# Fitting a minibinder to a CopG family regulator

The starting design is a helical minibinder of 82 residues that sits against the helices of a CopG family transcriptional regulator from Halobacteria.

Target sequence, possibly one domain of the protein: MSVTAILTETDRKRITGEADVPDDKRYQSVSRVRNRIQQIEQDVTTLEKHRPDLLEELREVVCDEE

Starting binder: SVFSKRTREFAASIAEELEEARRNGASIEELVEIGIRRIREGTKSLSERAVRLAEEKARRTRDPDAVIDLLLLLALYAFEAS

A model of the two together, with the target as the first chain:
């Protein structure tokens, strides 16, 4: 997995379903939204392991830094 | 889990609105506007740099799912920080 493009790859992987992202019947309307959030959390965890510096920059960008 | 339950529920409510807007024909730019509005309604932690990041992502990509994912990531971090 390319850490340098993780946000972009995350977007594409979620659509293409490369990993074991389940696509089963428990994915009704509510389950689809909850699964989307869970997938984002998994991507953040992966990024933390490979590029913790990028996560720190992301946090600084997202929140008011002064 | 990286984010609290409250934070995940906040992001999930925004995701529901963004997905509905996409189904109703919203442009990528409109999705960003909706996402930023919803995040600001729930927290004051969202920086102007984050808004510019979302706008730049919309300009660079033709993929609304990529934009929605970025907006949800912003929601998670901004709400968790608040």
């Amino acid at each position: 997995m390319s850490v340098t493009a993780i946000l972009t790859e995350t977007d594409r992987k979620r659509i293409t379903g490369e990993a074991d992202v389940p696509d089963d019947k428990r994915y009704q309307s509510v389950s689809r939204v909850r699964n989307r959030i869970q997938q984002i959390e998994q991507d953040v965890t992966t990024l933390e392991k490979h590029r913790p510096d990028l996560l720190e920059e992301l946090r600084e960008v997202v929140c008011d830094e002064e | 889990s990286v984010f609290s339950k409250r934070t995940r529920e906040f992001a999930a409510s925004i995701a529901e609105e963004l997905e509905e807007a996409r189904r109703n024909g919203a442009s990528i730019e409109e999705l960003v506007e909706i996402g930023i509005r919803r995040i600001r309604e729930g927290t004051k932690s969202l920086s102007e740099r984050a808004v510019r990041l979302a706008e730049e992502k919309a300009r660079r990509t033709r993929d609304p799912d990529a934009v929605i994912d970025l907006l949800l990531l912003l929601a998670l971090y901004a709400f968790e920080a608040s």

The binder's helix 1 lies along target V33 and I37, while its N-terminal loop hydrogen-bonds to target E41. Helix 4 runs from target R36, past target I40, to a nonpolar patch around target L58 and V62. Nearby, binder S47 hydrogen-bonds to the backbone of target V61 and V62.

All structures and outcomes here reflect how a structure prediction model sees the interface, and none comes from a lab measurement. Each mutant is made from the running best binder and compared with it.

## Helix 1 and the start of helix 4

What does A15G, in helix 1, do to the starting design?

Prediction: The mutation is predicted to strengthen binding. Alanine rests against target V33, whereas glycine only grazes it. Binder A11 and L76 gain contact with target I37, while binder E16 eases away from target V33, and binder D65 and I68 lose contacts with target R36. Removing the methyl group may let the helices settle differently, outweighing glycine's usual cost in a helix. A15G is carried forward.

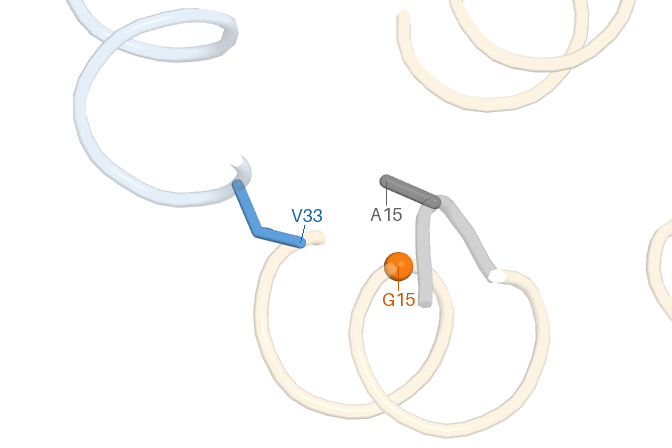
A15G beside target V33, with the old side chain in gray, the new residue in orange and the target in blue. Each close-up shows one of several predicted models, with close polar atoms joined by dashes; the text follows the consensus of the predictions, so the two can differ.

What follows from combining E16L in helix 1 with D69T in helix 4?

Prediction: The modelled interaction gets stronger. Where glutamate skims the surface, L16 lies against target S29, V30 and V33, a largely nonpolar patch suited to leucine. T69 trades aspartate's salt bridge with target R36 for a hydrogen bond and also meets target I40. Binder I68 regains target R36, and binder A11 loses target I37. Added nonpolar contact may explain the gain, but neither mutation can be credited alone. Both are kept.

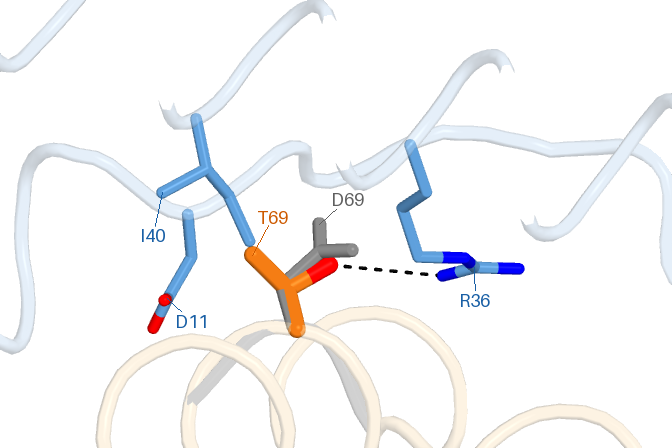
D69T with target D11, R36 and I40, the old binder overlaid on the new pose.

## The middle loop and the edges of the interface

How does R49L, in helix 3, compare with the running best?

Prediction: It is predicted to be neutral. Arginine and leucine both lean on target V61, suggesting that this contact needs a stretch of hydrocarbon more than a charge. R49 stays.

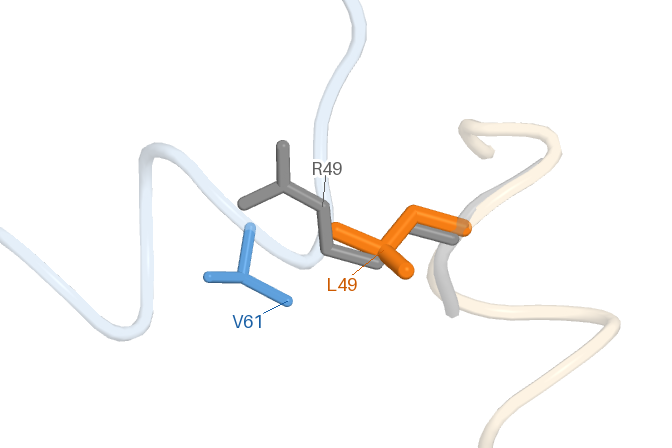
R49L next to target V61.

What happens with L46Y, in the loop before helix 3?

Prediction: Predicted binding is much weaker. Leucine only brushes target V62 and D64, and tyrosine finds no lasting partner. Its neighbors lose backbone pairing: binder S45 with target D64, and binder S47 with target V62. New contacts from binder L73 to target L58 and binder Y77 to target C63 do not compensate. The larger ring probably distorts the loop, so L46 is retained.

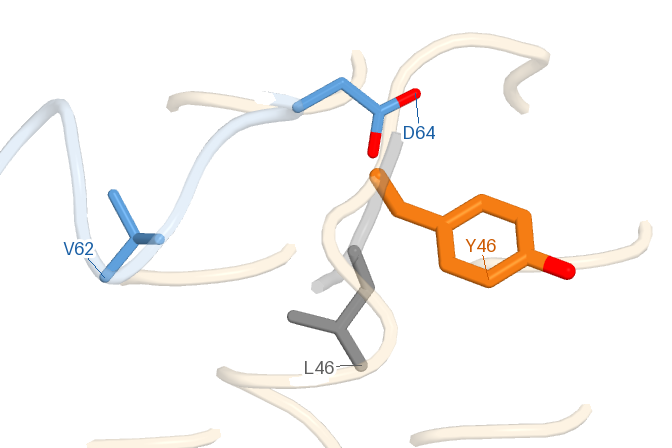
L46Y with target V62 and D64.

Does R22V, in helix 1, change the interaction?

Prediction: The modelled interaction is about as strong as before. Arginine sits near the positive charge of target R36, while valine makes no persistent contact. Binder E19 now touches target V33, but binder R23 approaches target R32, so one repulsion may simply replace another. The running best stands.

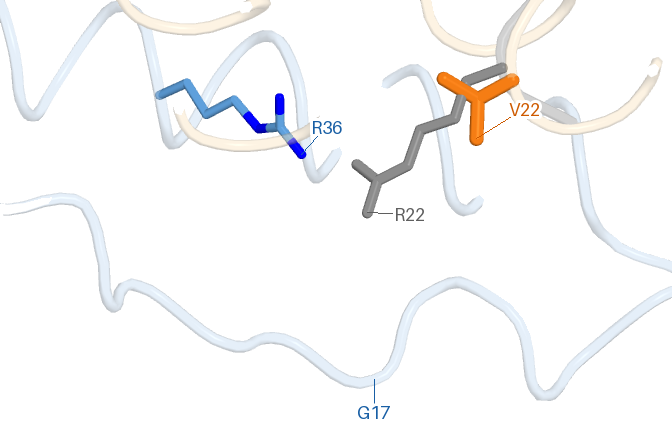
R22V with target G17 and R36.

## Helix 4 and the surrounding loops

What is the effect of Y77L, in helix 4?

Prediction: It is predicted to strengthen binding greatly. Tyrosine spreads across target V44, L58, R59 and V62, whereas leucine keeps to target L58 and V62. Elsewhere, binder V2 reaches target T45, binder F3 meets target V44, and binder R8 forms a salt bridge with target E41. A plausible reading is that the smaller, wholly nonpolar side chain fits the patch and leaves room for the N-terminal loop to close in. Y77L joins the running best.

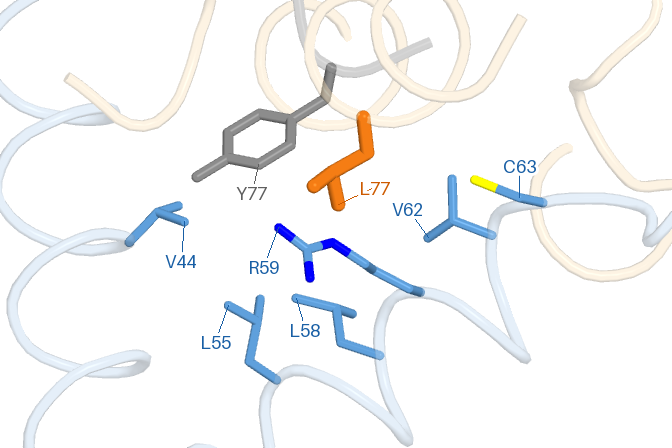
Y77L among target V44, L55, L58, R59, V62 and C63.

How does S45K, in the loop before helix 3, fare?

Prediction: Predicted binding is essentially unchanged. Serine's backbone hydrogen bond to target D64 gives way to glancing contacts between lysine and target V62 through E65. That bond appears dispensable by itself, which hints that the S47 bonds are the more important loss in L46Y. S45 is kept.

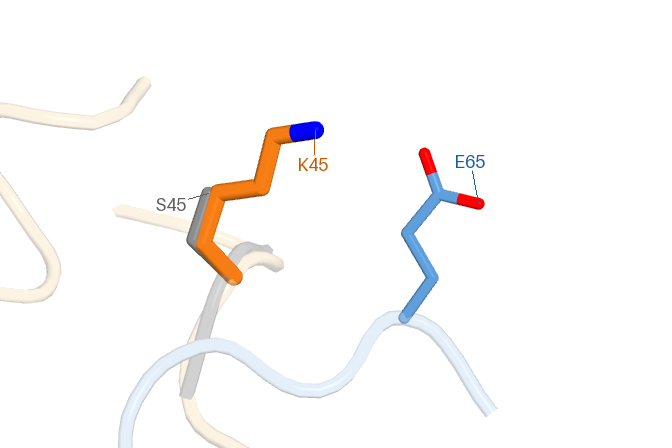
S45K near target E65, with the old binder superimposed on the new pose.

And R62S, in the loop before helix 4?

Prediction: The calculation favors neither version. Neither arginine nor serine engages the target consistently, so there is probably little to gain or lose. The mutation is not carried forward.

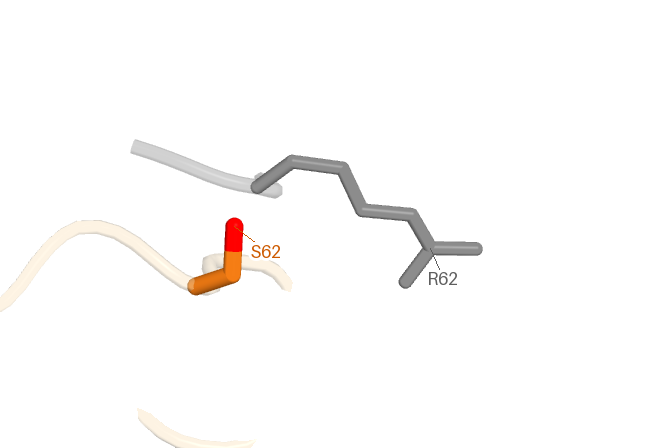
R62S, with no target residue near enough to draw.

What does L76F do in helix 4?

Prediction: It is predicted to weaken binding. Phenylalanine keeps leucine's contacts with target I37 and I40 and adds target E41. Binder R8 and E19 also gain contacts, but binder A11, L16 and L73 part from target I37, S29 and I40, respectively, and binder R22 nears the like-charged target R32. The ring may wedge the surrounding surfaces apart. L76 remains.

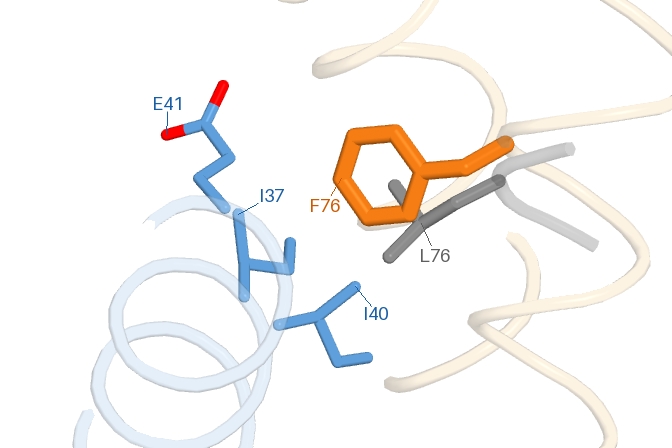
L76F against target I37, I40 and E41.

What if the loop mutation S45L is paired with L76V?

Prediction: Together they are predicted to be neutral. L45 preserves the backbone hydrogen bond to target D64, which needs no particular side chain. V76 loses leucine's contact with target I37 and scarcely reaches target I40. Binder D65 gains contact with target R36, and binder A81 leaves target C63. Position 76 seems to tolerate shrinking better than enlargement, although the paired mutations could offset each other. Neither is adopted.

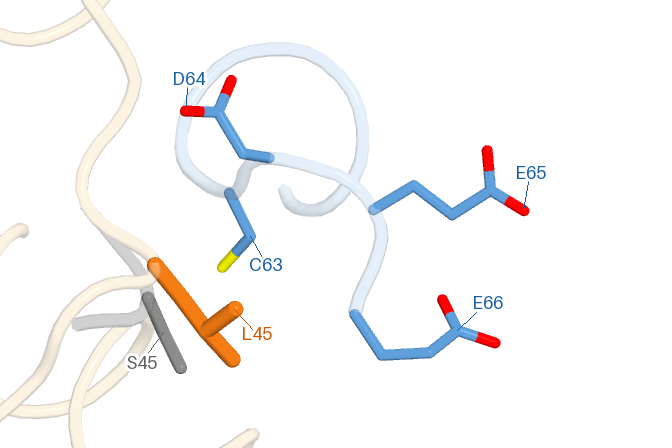
S45L alongside target C63, D64, E65 and E66.

How does the interface respond to L74M, in helix 4?

Prediction: The modelled interaction holds steady. Methionine rests on target V62 just as leucine does, as might be expected of nonpolar side chains of similar size. L74 stays.

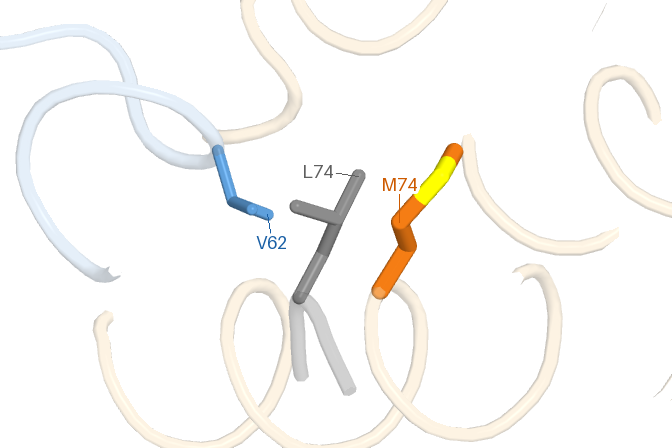
L74M beside target V62.

What comes of V2A, in the N-terminal loop?

Prediction: Predicted binding is about the same. Valine touches target V44 and T45, while alanine keeps only the former. Binder R8 gains packing against target E41, which may balance that small loss. The running best keeps V2.

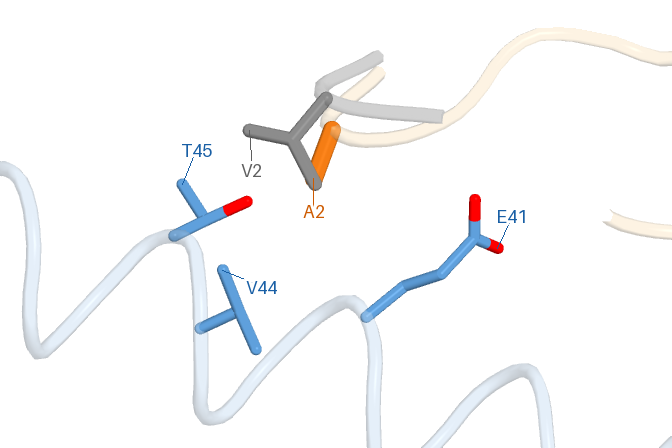
V2A with target E41, V44 and T45, the old binder overlaid on the new pose.

What about A81E, at the end of helix 4?

Prediction: It is neither favored nor disfavored by the calculation. Glutamate maintains alanine's contact with target C63 and forms no salt bridge, so its charge apparently adds little. A81 is retained.

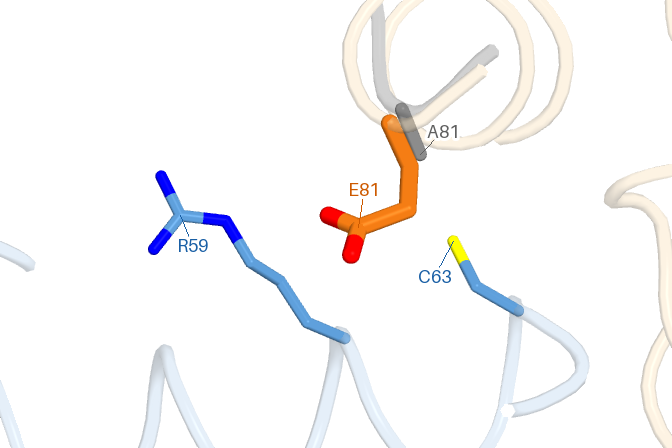
A81E near target R59 and C63.

## Along the target helix from S29 to V44

How does L72K, in helix 4, affect the complex?

Prediction: It is predicted to be strongly deleterious. Leucine lies against target R36, but with lysine the model cannot place the binder reliably, so no new contacts can be read. A likely cause is the positive charge introduced beside an arginine, at a site that held a nonpolar group. The mutant is dropped.

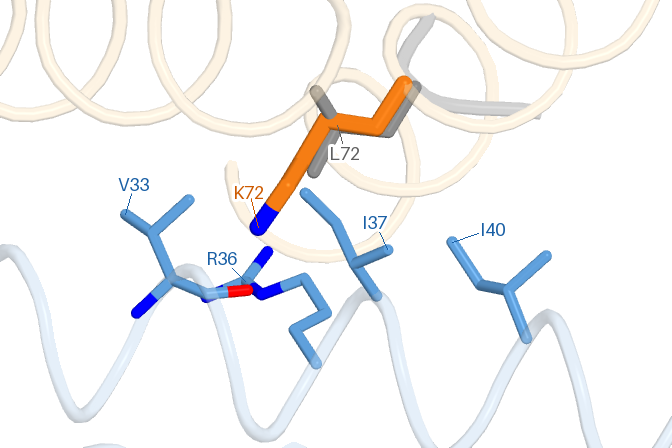
L72K laid onto the earlier design's pose, with target V33, R36, I37 and I40.

What results from F3L in the N-terminal loop together with A78L in helix 4?

Prediction: The pair is heavily disfavored by the calculation. In the running best, F3 contacts target E41 and V44 and hydrogen-bonds to the former through its backbone, while A78 lightly touches target V62 and C63. The mutant has no dependable bound arrangement. Losing the aromatic ring, crowding position 78, or both could be responsible, and this mutant cannot separate them. Neither mutation is kept.

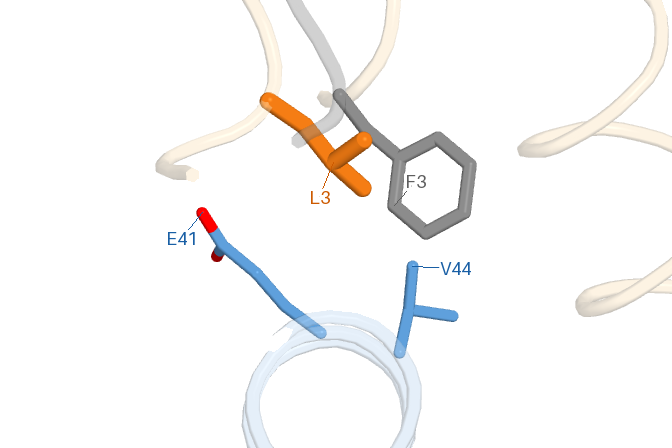
F3L with target E41 and V44.

Where does T69L, in helix 4, leave the design?

Prediction: Predicted binding stays level. Threonine hydrogen-bonds to target R36 and touches target I40, whereas leucine nestles against both without the bond. Nonpolar contact seems able to stand in for the polar one. T69 remains.

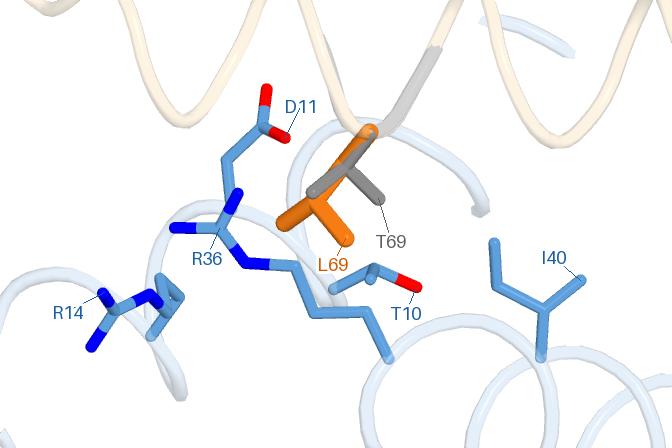
T69L with target T10, D11, R14, R36 and I40, the old binder superimposed on the new pose.

What does the charge reversal R23E do in helix 1?

Prediction: It is predicted to be neutral. Arginine hydrogen-bonds to target S29 but sits close to the positive target R32. Glutamate gives up that bond and forms a salt bridge with target R32. The changes may cancel, and salt bridges exposed to water often contribute little. R23 stays.

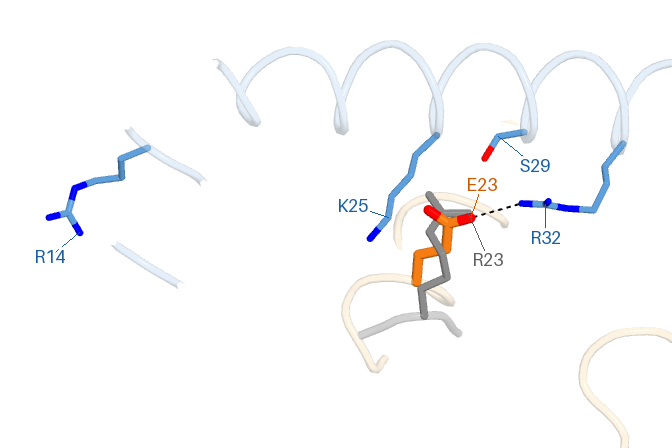
R23E with target R14, K25, S29 and R32.

How does A12L, also in helix 1, compare?

Prediction: The modelled interaction is no stronger or weaker to speak of. Alanine hardly reaches target V33, R34 and I37, while leucine settles against target V33 and R34. Binder D65 gains contact with target R36, but binder L16 loses target S29, so packing may be redistributed with no net benefit. A12 is kept.

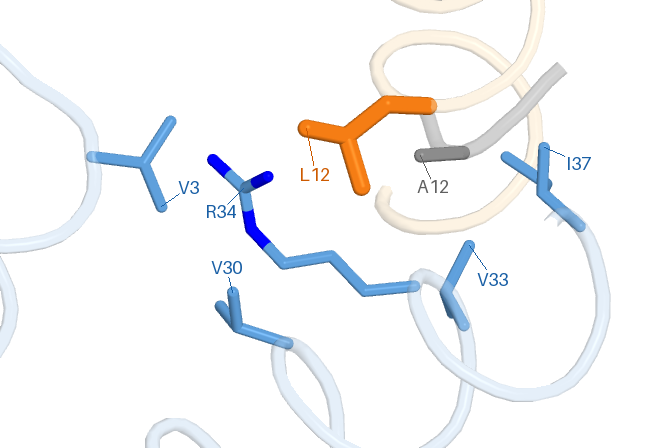
A12L among target V3, V30, V33, R34 and I37.

## The whole interface

The overall best design carries A15G, E16L, D69T and Y77L. Its predicted binding is much stronger than that of the starting design, and its interface is modelled with confidence.

Final binder: SVFSKRTREFAASIGLELEEARRNGASIEELVEIGIRRIREGTKSLSERAVRLAEEKARRTRDPDAVITLLLLLALLAFEAS

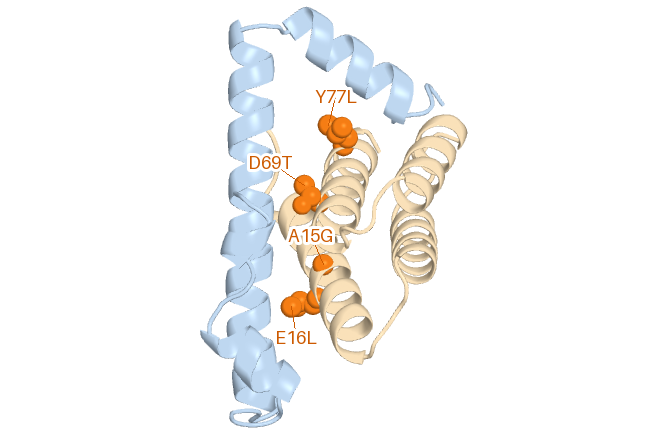
The final complex, with the target in pale blue, the binder in pale orange and the side chains that differ from the start as orange spheres.

For this target, the predictions favor a nonpolar face of moderately sized side chains on helix 4. Binder L72, L73 and L76 cover target R36, I37 and I40, while binder L74 and L77 cover the patch at target L58 and V62. Leucine is much preferred to tyrosine at binder position 77, and either threonine or leucine serves at 69. On helix 1, glycine is favored over alanine at 15, and leucine at 16 is favored in combination with T69.

Polar contacts frame this face. Binder S1, the backbone of F3 and the side chain of R8 engage target E41, binder E19 and D65 pair with target R36, and binder S47 holds the backbone of target V61 and V62.

The predictions disfavor phenylalanine at binder position 76, tyrosine at 46, lysine at 72, and F3L combined with A78L. The charge changes tried at binder positions 22, 23, 45, 49, 62 and 81 make little computed difference, so the calculations favor refining the fit of the nonpolar face while preserving the loop contacts around it.